# Design review: a minibinder against a GIY-YIG domain-containing protein

The target is a GIY-YIG domain-containing protein.

Target sequence: MTETKQNYAYILQCADGTLYAGWTVNMRQRLRAHNAGTASKYTRARLPVALVYCQRFETKQQAMRRECEIKKMTRAEKLALIRRFAVQ

Starting binder sequence: QPAKYFFEPNNSPELKEAMGGKSDYPIMLEQSSPEKLRKKALKLKRRLEEALPDKEMMFLLNENILTINIKGASDEEIEKVKKIVEEIASQ

Nothing here has been measured at the bench: all structures and effects on binding are computed predictions.

## Step 1: F6Q and M28L

Binder F6, on strand 1, rests against target M27 and R28, while binder M28, on strand 2, meets target Y8 and M27. The predicted effect of F6Q with M28L is a probable impairment of binding. The variant cannot be placed reliably, so its contacts are unknown. Losing the aromatic ring may matter, but neither mutation is tested alone.

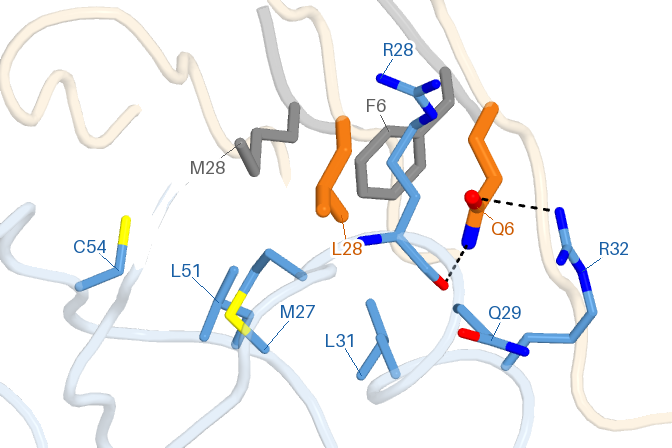
F6Q and M28L near target M27, R28 and L31, with old side chains gray, new ones orange and target residues blue. Throughout, dashed lines are the polar contacts of just the one model drawn; a bond that most other predictions lack is treated as absent in the text.

## Step 2: E8R

Binder loop residue E8 forms salt bridges with target R28 and R32 and lies against target L31. Upon E8R, the complex is predicted to form far less readily. No dependable pose emerges, though repulsion between the new arginine and the target's arginines is a likely cause.

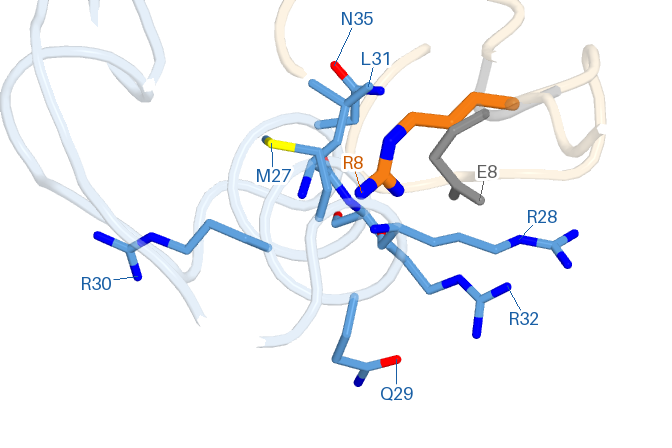
E8R, overlaid on the earlier design's pose, near target R28, L31 and R32.

## Step 3: F6Y and F59Y

Binder F6 touches target M27 and R28; binder F59, on strand 3, leans on target V87 and shares a backbone hydrogen bond with it. As I read the prediction, F6Y with F59Y is a large loss for binding. Each ring gains only a hydroxyl, and without a trustworthy pose the contacts cannot explain the result or assign blame.

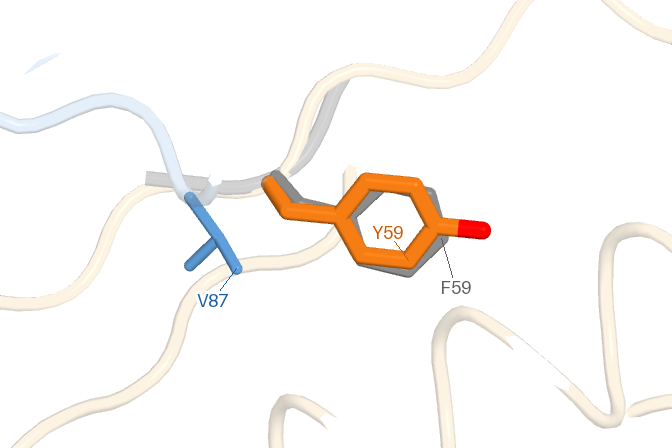
F59Y beside target V87.

## Step 4: E8T

Threonine replaces the binder glutamate that pairs with target R28 and R32. In our calculations, E8T is predicted to weaken binding. T8 only grazes target L31. Elsewhere, binder L60 gains target A86 and binder F6 loses target M27. The missing salt bridges probably account for the decline.

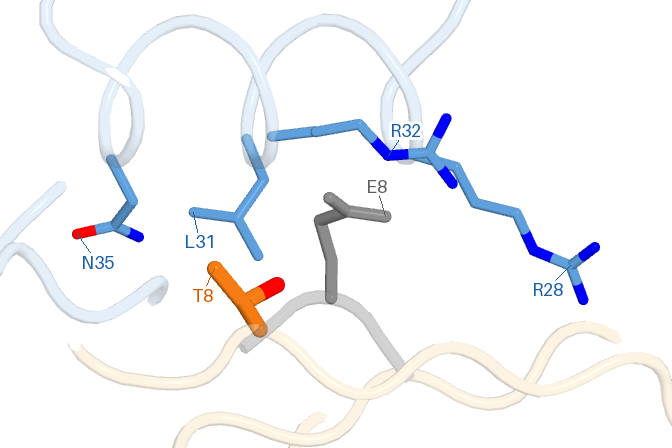
E8T near target R28, L31, R32 and N35.

## Step 5: E30N

On strand 2, binder E30 hydrogen-bonds to target Y8 and forms a salt bridge with target R56. The forecast for E30N is a probable, severe impairment of binding. The pose is uncertain, but a shorter, neutral amide cannot keep the salt bridge and may fall short of the tyrosine.

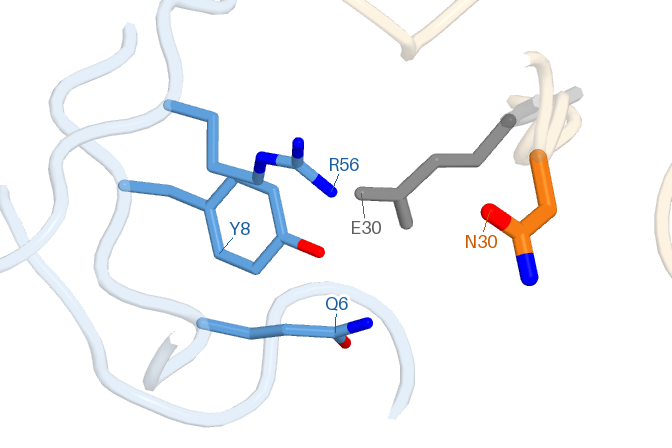
E30N, overlaid on the earlier design's pose, near target Q6, Y8 and R56.

## Step 6: T67I

Binder T67, on strand 4, sits against target L51. Upon T67I, the complex is expected to form more readily. I67 reaches target L51, Y53 and C54. Binder L60 gains target A86, while binder D24 and N69 lose target P48 and A50, respectively. Isoleucine keeps threonine's strand-friendly branching and adds nonpolar surface, which appears to suit this patch. T67I enters the parent sequence.

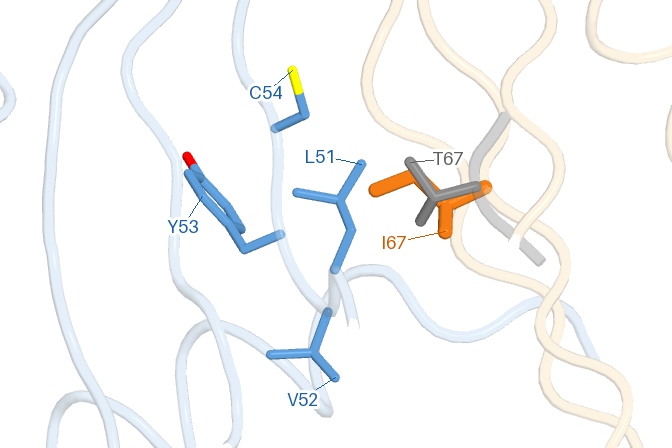
T67I against target L51, V52, Y53 and C54.

## Step 7: E8A

This mutation trims binder E8, the partner of target R28 and R32, to a methyl group. To my eye, E8A is a predicted loss for binding. A8 still touches target L31 but neither arginine, suggesting that nonpolar contact alone cannot replace the charge pairing.

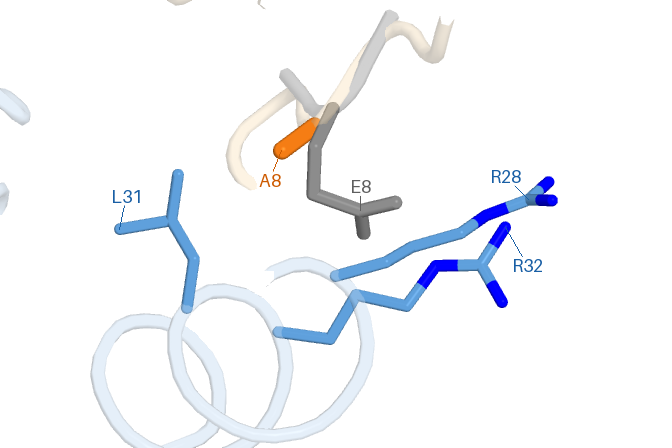
E8A near target R28, L31 and R32.

## Step 8: E8R with I67 present

Binder E8, salt-bridged to target R28 and R32, again becomes arginine, now in the updated parent sequence. Our calculations predict that E8R greatly weakens binding. R8 only brushes target R32, and binder E30 and N64 lose their packing against target R56. Charge reversal fares worse than either neutral replacement, consistent with repulsion adding to the cost of lost salt bridges.

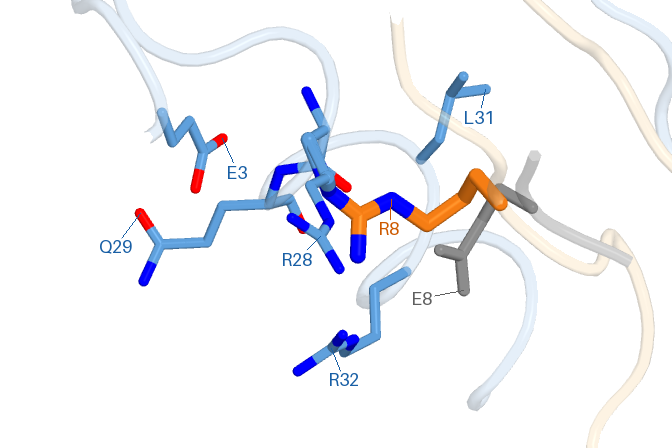
E8R near target R28, Q29, L31 and R32.

## Step 9: L60K

Binder L60, on strand 3, nestles among target V52, I82 and A86. L60K is modelled as a probable impairment of binding. K60 retains only target I82, and its charged tip is presumably a poor match for this hydrophobic patch.

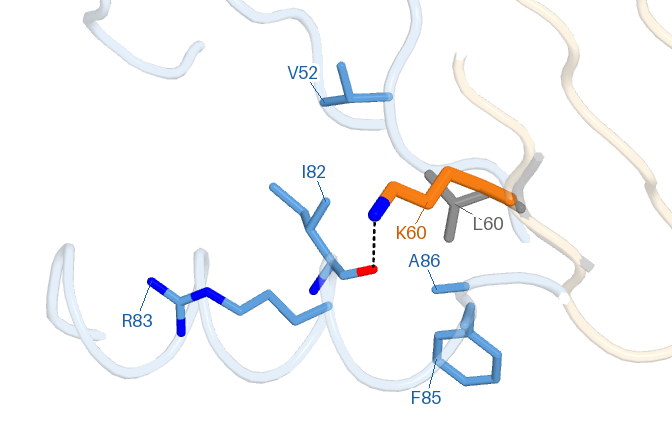
L60K among target V52, I82, F85 and A86.

## Step 10: I67Y

Binder I67 covers target L51, Y53 and C54. With I67Y, the complex is predicted to form much less readily. There is no reliable pose to inspect. Since both threonine and isoleucine do better, the site may need a compact, beta-branched side chain and lack room for a ring.

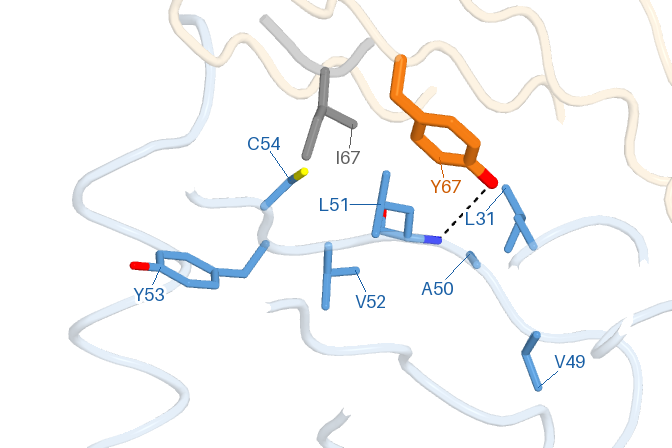
I67Y near target L51, V52, Y53 and C54.

## Step 11: K4S

Binder K4, on strand 1, makes no lasting contact with the target. The way I see the prediction, K4S is a non-event for binding. S4 is equally unengaged, which probably explains the indifference. The parent sequence keeps K4.

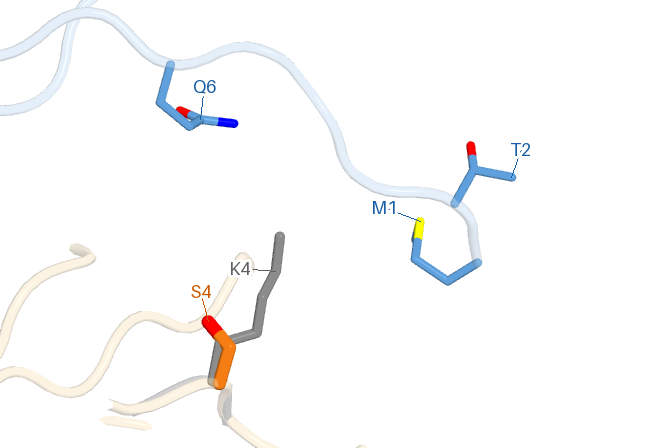
K4S with target M1, T2 and Q6.

## Step 12: L15Q

Binder L15, on helix 1, only skims target P48 in the parent sequence. In our calculations, L15Q is predicted to strengthen binding. Q15 has no persistent target contact, so the interface does not explain the gain; a polar residue may simply suit this spot better. L15Q joins T67I in the parent sequence.

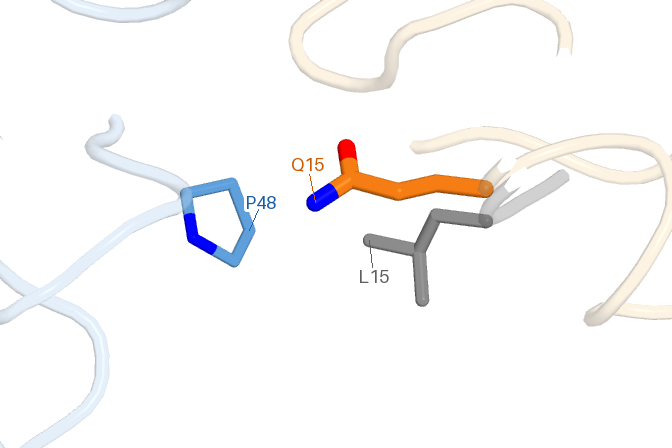
L15Q with target P48.

## Step 13: K4A and F6Y

On strand 1, binder K4 now lightly touches target T4, and binder F6 lies against target M27 and R28. The computed verdict on K4A with F6Y is a probable, large improvement in binding. Both mutations enter the parent sequence.

A4 has no regular partner, while Y6 makes a backbone hydrogen bond to target R28. Binder F7 gives up its own backbone bond to that arginine and instead settles against target M27 and R28, and binder Y5 gains a hydrogen bond to target Y8. Binder M28 loses target M27, and binder F59 loses its backbone bond to target V87.

Strand 1 seems to reseat as a whole, and neither mutation can take sole credit. The contrast with step 3 suggests that the worth of F6Y cannot be judged apart from its accompanying changes.

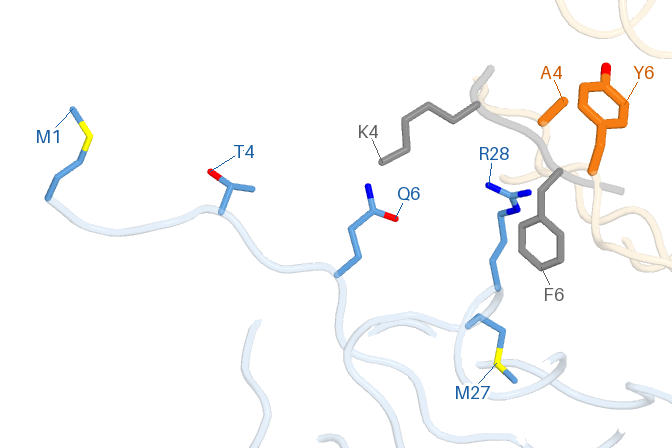
K4A and F6Y near target T4, Q6, M27 and R28.

## Step 14: N10Q

Binder loop residue N10 rests on target N35 and hydrogen-bonds both to it and to the backbone of target V49. Upon N10Q, the modelled complex forms far less readily. Q10 keeps the V49 bond and touches target A50 but loses N35. Binder P26 and R38 also part from target L31 and F85, respectively. The extra methylene probably pushes the amide beyond the spot where it can serve both partners.

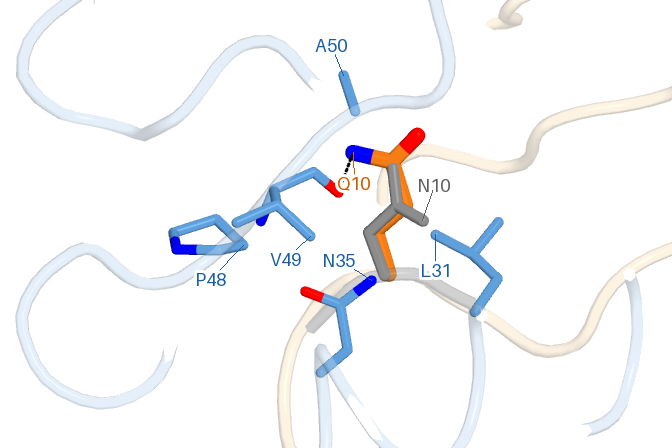
N10Q near target N35, V49 and A50.

## Step 15: I65W

Binder I65, on strand 4, fits against target Y8, C54 and Q55. I read I65W as a large predicted loss for binding. W65 touches target Y8 and R56 but leaves C54 and Q55. Target Y8 also loses its hydrogen bonds to binder Y5 and E30 and its packing with binder M28, so the bulky indole likely disrupts that cluster.

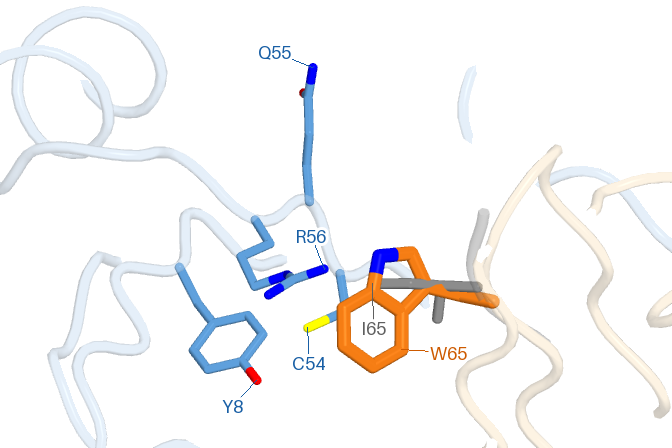
I65W among target Y8, C54, Q55 and R56.

## Step 16: I65M

A flexible methionine replaces binder I65 beside target Y8, C54 and Q55. Our calculations predict that I65M weakens binding. M65 holds only target C54, and the hydrogen bond from binder E30 to target Y8 disappears again. Together with tryptophan, this suggests that isoleucine's shape matters as well as its hydrophobicity.

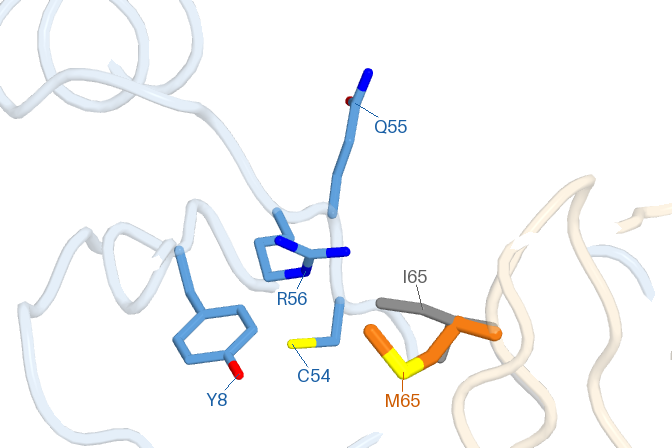
I65M among target Y8, C54, Q55 and R56.

## Step 17: N11Q and M58E

Binder loop residue N11 scarcely reaches target P48, while binder M58, on strand 3, lies along target R84. For predicted binding, N11Q with M58E is a probable wash. Q11 settles onto P48 and E58 forms a salt bridge with R84, but binder Y5 loses its hydrogen bond to target Y8. The gains and the loss may cancel. Neither mutation is kept.

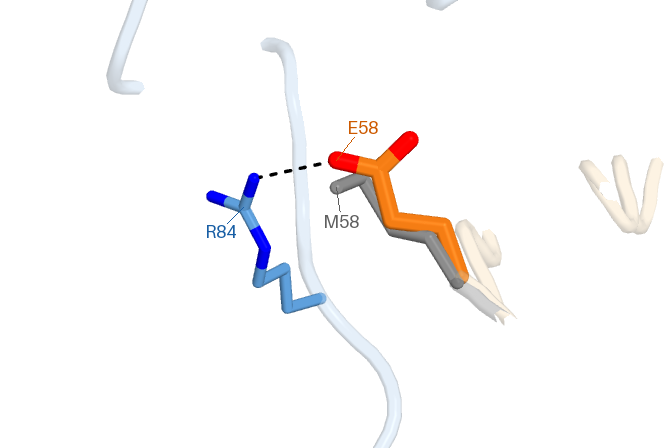
M58E beside target R84.

## The best-ranked design

The parent sequence from step 13, carrying K4A, F6Y, L15Q and T67I, ranks highest. It is predicted to bind far better than the start, and its interface is modelled with confidence.

Final binder sequence: QPAAYYFEPNNSPEQKEAMGGKSDYPIMLEQSSPEKLRKKALKLKRRLEEALPDKEMMFLLNENILIINIKGASDEEIEKVKKIVEEIASQ

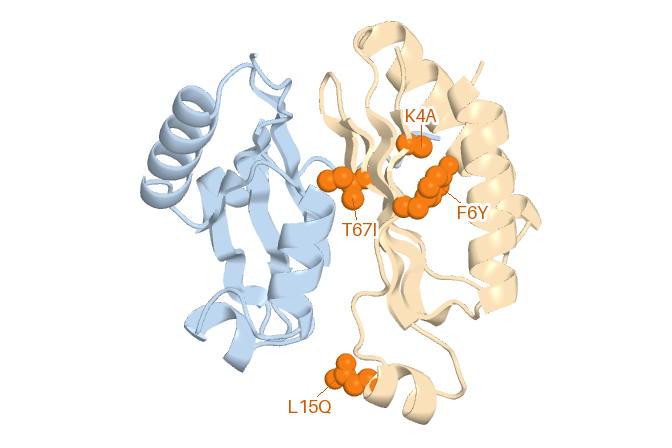
The whole final complex, with the target pale blue, the binder pale orange and side chains that differ from the start as orange spheres.

## What this target wants from a binder

The predictions favor branched, nonpolar side chains along the target strand from L51 to Q55. Isoleucine is the best residue tried at binder positions 65 and 67, and leucine at 60 suits target V52 and I82.

Around this core, they favor well-matched polar partners: binder E8 for target R32, binder E30 for target Y8 and R56, and binder N10 for target N35 and V49. In the best design, the binder's aromatic run of Y5, Y6 and F7, preceded by A4, engages target Y8, M27 and R28. Binder F59 and L61 pair backbone to backbone with target F85 and R83, and helix 2 packs against target F85, although no step isolates these contacts. At the periphery, glutamine is preferred to leucine at binder position 15.

The predictions argue against removing the negative charge at binder position 8 or 30, and especially against reversing it at 8. They also disfavor a longer amide at 10, lysine at 60, methionine at 65, and large aromatic rings at 65 or 67.